Mutations at the interface between a nanobody and a Cupin 2 domain-containing protein

The surface covered by the nanobody combines strand and loop residues of a Cupin 2 domain-containing protein from Alteromonadales. It is largely polar, with lysine, histidine, glutamate and glutamine side chains set among a few aromatic and aliphatic ones. All structures and effects described here are computed predictions, and none has been tested by experiment.

Target sequence: MKVNNLFNPLPTLGDDEHFQTLLKNENVHIERIVSLGHSTADGQWYDQVQDEWVVLLTGAATLAFAEGKTVDMKAGDHIHLPAGCKHKVASTTEKEHSVWLAVHFPPST

Starting nanobody: QVQLQESGGGLVQPGGSLRLSCAASGSTSGIIYMGWYRQPPGKQREWVATIFDDGDTFYADSVKGRFAISRDNAKNTVYLQMNDLKPEDTAVYYCNADRGGLESWGQGTQVTVSS

Modelled complex:
């Protein structure tokens, strides 16, 4: 049994956000996501078959939805993104790393 | 972007076997997992099996023990060996891949289990 830290070490970031699987099984996929000024490319949308619960642990971001709605997130904010909910990361702050914890799981029947 | 092409579907009698293939091309570095979903006639798409980049595999209860997912990293190809097929396995089978949080999907391959 090892204790790990979501904030240390932080990855070296290139052109894309960094994704790391933390835990996986038949029912759940948990990952850390790290951003620094990244955004979803124009014309691309996340459109997932699983539900996602995601929390922003540090940094700041804006999510955009296909219907035109946007949501601003600051550290400590979390959101449930149901399966089929088209969304994207409109922006993340360039001033510090944005660290996310995302939990993916099957939608309720 | 990742492009996925399924193959290996067809008509088979109950108790038979098929092997599906899914070849990945394009920007394949950074794929975290690949897997199979299926959509039975008139029903929603349902998860079948997943293989992660570290080789770990997971299966839906309905196929556990009958289906086996595997990967050939040299070919960027994932396989689904389907044994002891039942009429309930009739569906369009879709391959998917997750790269950097973005899911890619194939166009599907039909599997029909009928006497």
């Amino acid at each position: 049994m090892k204790v790990n830290n979501l904030f240390n070490p932080l990855p070296t970031l290139g052109d894309d956000e960094h994704f790391q699987t933390l835990l996986k099984n038949e029912n759940v996929h948990i990952e850390r996501i790290v951003s620094l000024g990244h955004s979803t490319a124009d014309g691309q949308w996340y459109d997932q078959v699983q539900d996602e619960w995601v929390v922003l642990l540090t940094g700041a971001a804006t999510l955009a939805f296909a219907e035109g709605k946007t949501v601003d997130m600051k550290a400590g904010d979390h959101i449930h993104l149901p399966a089929g909910c088209k969304h994207k990361v409109a922006s993340t702050t360039e001033k510090e790393h944005s660290v996310w914890l995302a939990v993916h799981f099957p939608p309720s029947t | 972007q990742v492009q996925l092409q399924e193959s290996g579907g067809g008509l088979v009698q109950p108790g038979g076997s098929l092997r599906l293939s899914c070849a990945a091309s394009g920007s394949t570095s950074g794929i975290i997992y690949m897997g199979w979903y299926r959509q039975p006639p008139g029903k929603q798409r349902e998860w079948v099996a997943t293989i992660f980049d570290d080789g770990d595999t997971f299966y839906a209860d309905s196929v556990k023990g009958r289906f086996a997912i595997s990967r050939d990293n040299a070919k960027n190809t994932v396989y689904l060996q389907m044994n002891d097929l039942k009429p309930e396995d009739t569906a369009v089978y879709y391959c998917n891949a997750d790269r950097g949080g973005l899911e890619s999907w194939g166009q599907g391959t039909q599997v029909t289990v009928s006497s």

Numbering is sequential along each chain and follows no antibody scheme. In the starting model, binder Asp54 and Asp56 of CDR2 form salt bridges with target Lys24, which is flanked by binder Phe52 and Phe58. Tyr33 of CDR1 lies against target His29, CDR3 reaches target Tyr46 and Gln48, and the framework meets target Glu26 and Val49. Each variant is made from the running best, initially this design, and compared with it.

Tryptophan in place of Phe58, together with phenylalanine in place of Leu102 in CDR3, is predicted to reduce affinity greatly. Phe58 originally rests on target Lys24, Asn25 and Glu26, and Leu102 on target Tyr46, but the variant cannot be placed reliably on the target. Either larger side chain could be a poor fit.

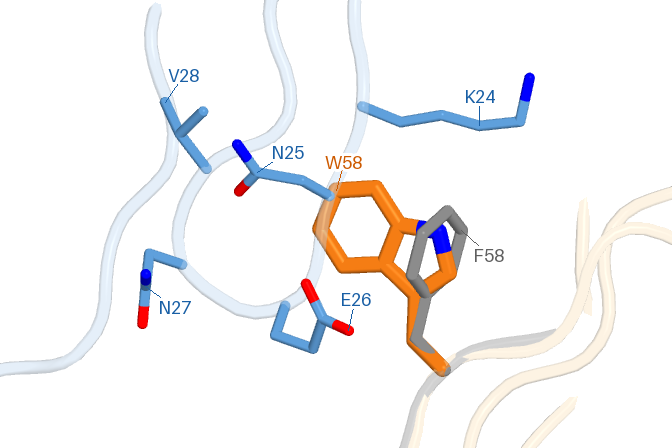
Tryptophan in place of Phe58, overlaid on the earlier pose near target Lys24, Asn25 and Glu26, with the old side chain gray, the new one orange and target residues blue. Throughout, dashed lines are the polar contacts of just the one model drawn; some don't hold up in repeat predictions, and the text doesn't count them.

The variant with alanine in place of Gly101 in CDR3 is modelled to bind far worse. The glycine only grazes target Phe19 and Tyr46. A methyl group could in principle reach those rings, yet no dependable binding arrangement emerges, perhaps because the loop relies on glycine's flexibility in this setting.

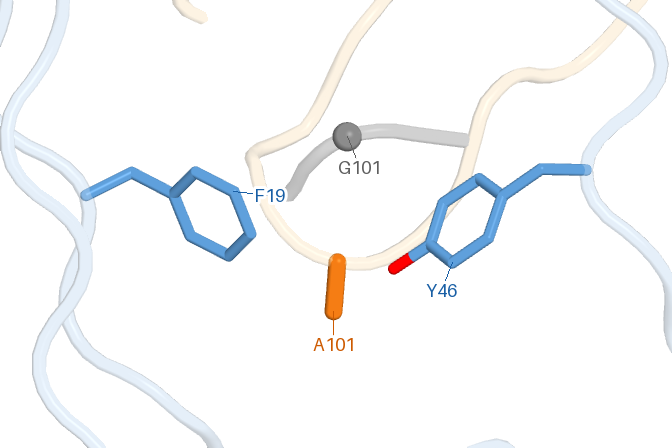
Alanine in place of Gly101, beside target Phe19 and Tyr46.

Alanine in place of Asp54 makes for a much weaker predicted binder. The mutation removes one of the two carboxylates paired with target Lys24, and the binder's position becomes uncertain. This suggests that Asp56 alone is not enough to hold the lysine.

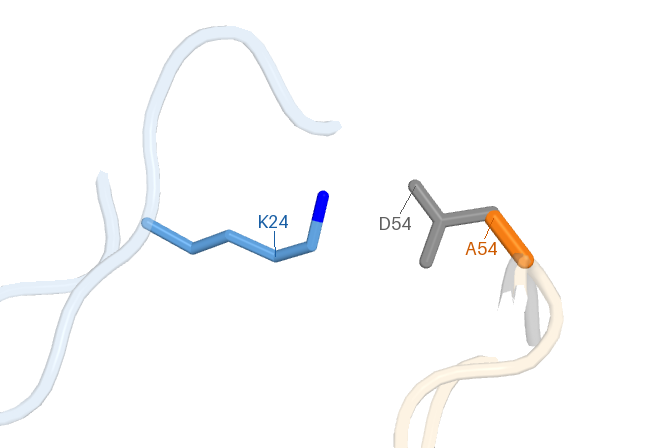
Alanine in place of Asp54, overlaid on the earlier pose beside target Lys24.

For tryptophan in place of Asp54, the prediction is sharply reduced binding. A large ring can lie along a lysine side chain but cannot replace the salt bridge to target Lys24, and no well-defined complex results. With both small and large neutral residues faring badly, the negative charge is probably what matters.

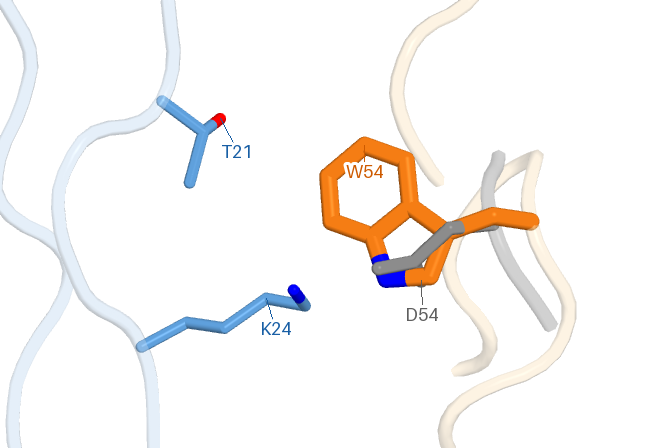
Tryptophan in place of Asp54, overlaid on the earlier pose near target Thr21 and Lys24.

The expected effect on affinity of glutamate in place of Phe52 is strongly detrimental. The phenyl ring sits against target Lys24 and His29, whereas the variant has no trustworthy placement. Another acid near the lysine apparently cannot make up for the lost aromatic packing.

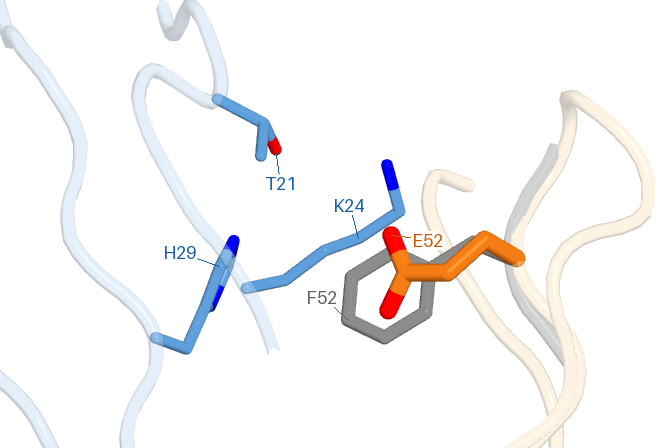
Glutamate in place of Phe52, overlaid on the earlier pose near target Thr21, Lys24 and His29.

Leucine in place of Phe52 leaves the modelled hold on the target far looser. Leucine keeps the position hydrophobic, but the binding geometry is again unresolved. The surface formed by target Lys24 and His29 seems to need the shape of a flat ring as well as its nonpolar character.

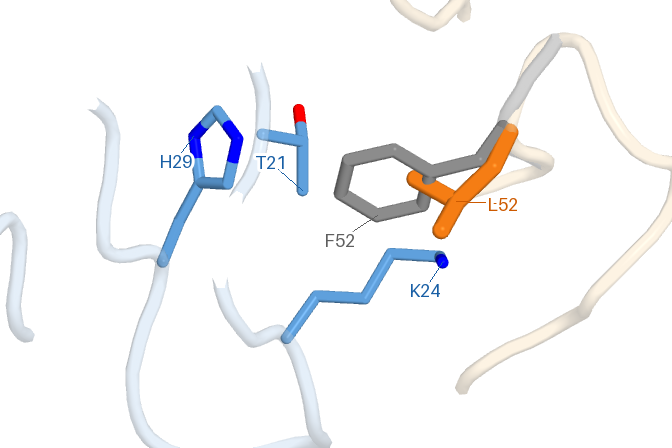
Leucine in place of Phe52, overlaid on the earlier pose near target Thr21, Lys24 and His29.

Asparagine in place of Gly100 in CDR3 is computed to be an affinity-enhancing change. Where glycine makes only marginal contact with target Phe19, asparagine settles against it, and that added packing may explain the gain. This variant becomes the running best.

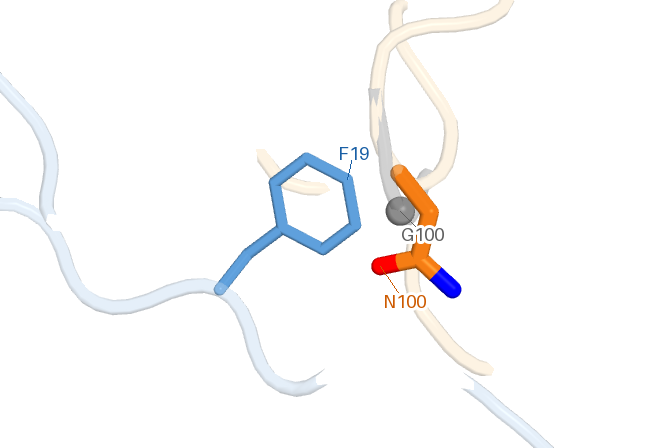
Asparagine in place of Gly100, beside target Phe19.

With Asn100 present, the variant with alanine in place of Gly101 is predicted to bind far worse. Glycine's faint contacts with target Phe19, Tyr46 and Gln48 give way to firmer ones between alanine and the two rings. These contacts do not explain the loss.

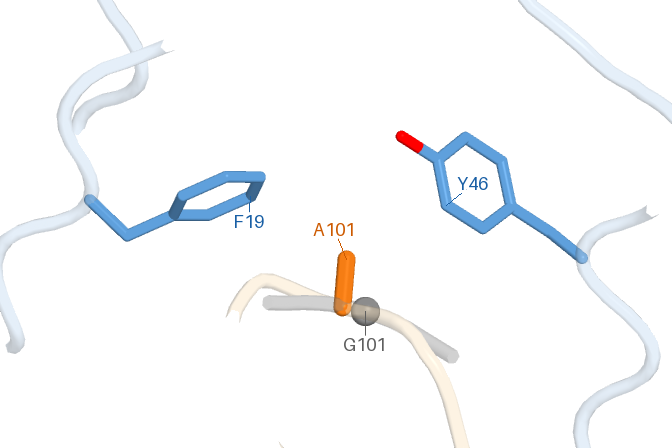
Alanine in place of Gly101 in the Asn100 design, with target Phe19 and Tyr46.

Tryptophan in place of Phe58, now as a single mutation, makes for a much poorer binder in the model. The original ring covers target Lys24, Asn25 and Glu26, while the variant finds no convincing position. The indole may be too bulky here, which could also account for the earlier result with Phe102.

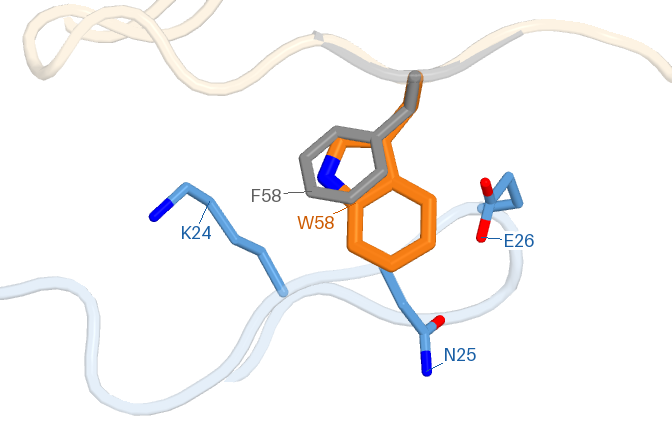
Tryptophan in place of Phe58, overlaid on the earlier pose along target Lys24, Asn25 and Glu26.

For arginine in place of Tyr33 with tyrosine in place of Phe58, the prediction is a large drop in binding. One mutation removes the ring lying on target His29, and the other adds a hydroxyl to the ring covering target Lys24 to Glu26. The resulting complex is too uncertain to interpret, and the two effects cannot be separated.

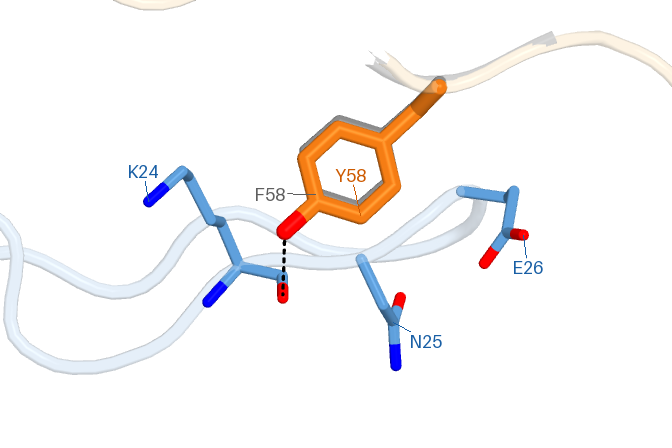
Tyrosine in place of Phe58, with target Lys24, Asn25 and Glu26.

The expected effect on affinity of lysine in place of Asp98, combined with alanine in place of Gly101, is beneficial. Asp98 of CDR3 has no steady partner on the target, but the lysine forms a salt bridge with target Glu31. Ala101 lies against target Phe19 and Tyr46, while binder Leu102 loses its contact with Tyr46. Since the alanine alone does badly in the same background, the lysine makes the difference, plausibly by anchoring the loop to a complementary charge. Whether the alanine adds anything beside it is untested. Both mutations pass into the running best.

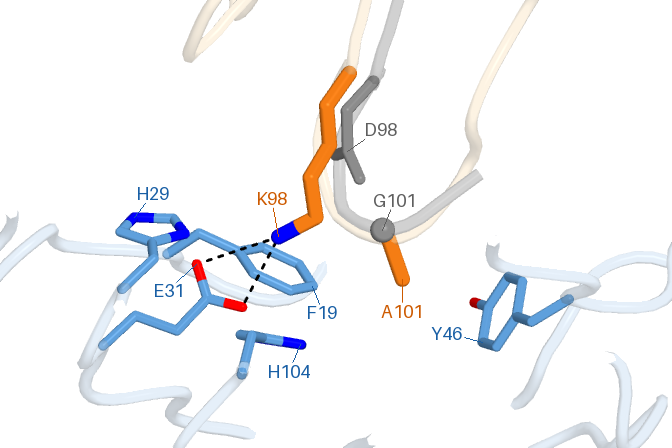
Lysine in place of Asp98 and alanine in place of Gly101, with target Phe19, His29, Glu31, Tyr46 and His104.

Tryptophan in place of Phe52 with asparagine in place of Phe58 leaves the predicted hold looser. Trp52 still meets target Lys24 and His29, but Asn58 keeps only Asn25 and Glu26, giving up Lys24. In CDR1, Ile32 parts from target Phe19 and Tyr33 from target His29, suggesting that the pair disturbs the neighboring loop.

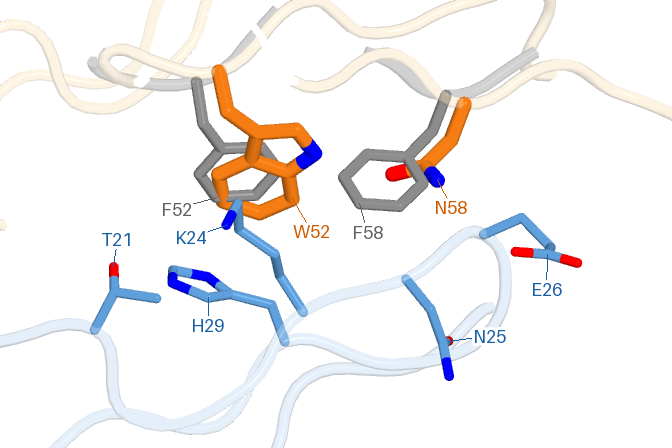
Tryptophan in place of Phe52 and asparagine in place of Phe58, with target Lys24, Asn25, Glu26 and His29.

Glycine in place of Asn100, a return to the starting residue, is predicted to enhance affinity. Contact with target Phe19 dwindles to a light touch, so packing does not account for the gain. A flexible residue may suit the loop better once Lys98 and Ala101 are present. The reversion is carried forward in the running best.

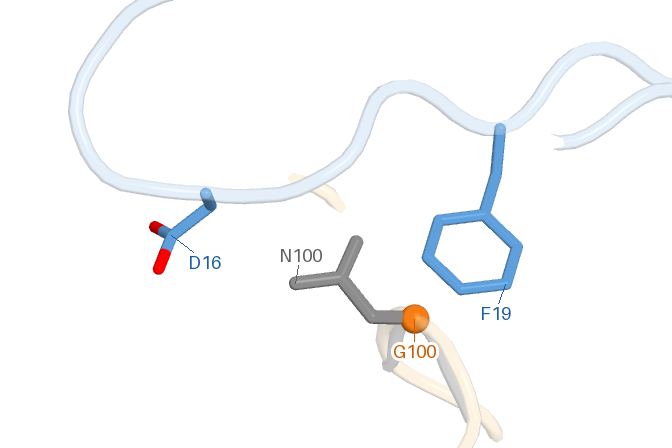
Glycine in place of Asn100, near target Asp16 and Phe19.

The variant with tryptophan in place of Phe52 and tyrosine in place of Phe58 is computed to bind far worse. Both rings keep their target partners, and binder Lys98 gains a hydrogen bond to target His104. However, binder Tyr33 loses target His29, and binder Lys64 loses its salt bridge to target Glu26. Both Trp52 variants lose the Tyr33 contact, hinting at crowding around His29, although neither isolates that mutation.

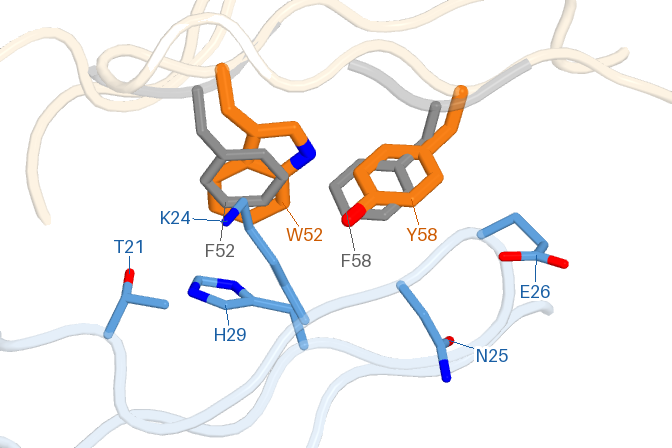
Tryptophan in place of Phe52 and tyrosine in place of Phe58, with target Lys24, Asn25, Glu26 and His29.

Leucine in place of Phe58 makes for a far weaker predicted binder. Without the ring that spans target Lys24, Asn25 and Glu26, the model settles on no clear complex. A branched aliphatic side chain probably covers this stretch less well.

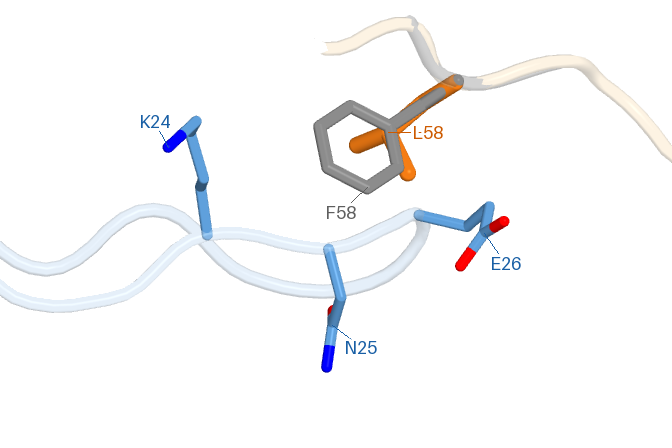
Leucine in place of Phe58, overlaid on the earlier pose along target Lys24, Asn25 and Glu26.

For histidine in place of Ala101, the prediction is essentially unchanged binding. Histidine retains the contacts with target Phe19 and Tyr46 and adds a hydrogen bond to target Glu17. The cost of removing water from these polar groups may offset the new bond. The running best keeps alanine.

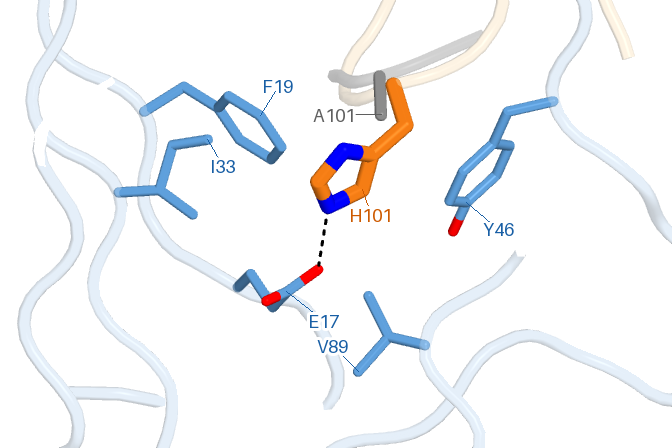
Histidine in place of Ala101, with target Glu17, Phe19 and Tyr46.

The best design overall has lysine in place of Asp98 and alanine in place of Gly101. Its interface is modelled with confidence, and it is predicted to bind far better than the starting nanobody.

Final sequence: QVQLQESGGGLVQPGGSLRLSCAASGSTSGIIYMGWYRQPPGKQREWVATIFDDGDTFYADSVKGRFAISRDNAKNTVYLQMNDLKPEDTAVYYCNAKRGALESWGQGTQVTVSS

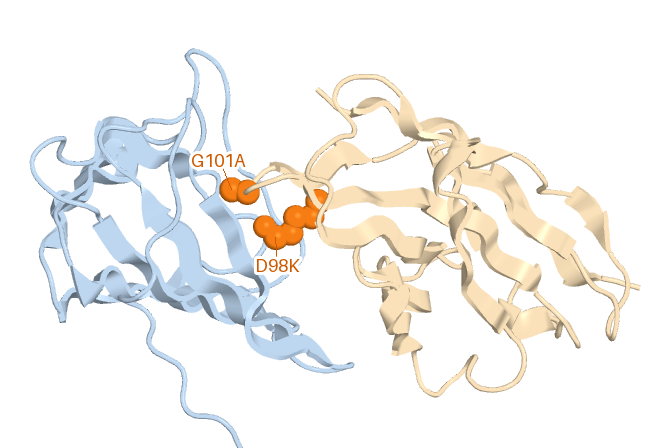
The whole final complex, with the target pale blue, the binder pale orange and the side chains of binder Lys98 and Ala101 as orange spheres.

The predictions favor a binder that surrounds target Lys24 with acids at positions 54 and 56 and phenylalanines at 52 and 58. In CDR3 they favor lysine at 98, which pairs with target Glu31 and rests on His29. With that lysine present, glycine is preferred to asparagine at 100, and either alanine or histidine at 101 can cover target Phe19 and Tyr46. Supporting contacts, none probed alone, run from binder Ile32 to target Phe19, Tyr33 to His29, Trp47 and Lys64 to Glu26, and Leu102 to Gln44. Binder Tyr37 and Trp105 lie against target Val49, whose backbone is hydrogen-bonded to binder Glu103. The predictions argue against removing the charge at 54, exchanging either CDR2 phenylalanine for an aliphatic, polar or bulkier residue, and introducing alanine at 101 without lysine at 98.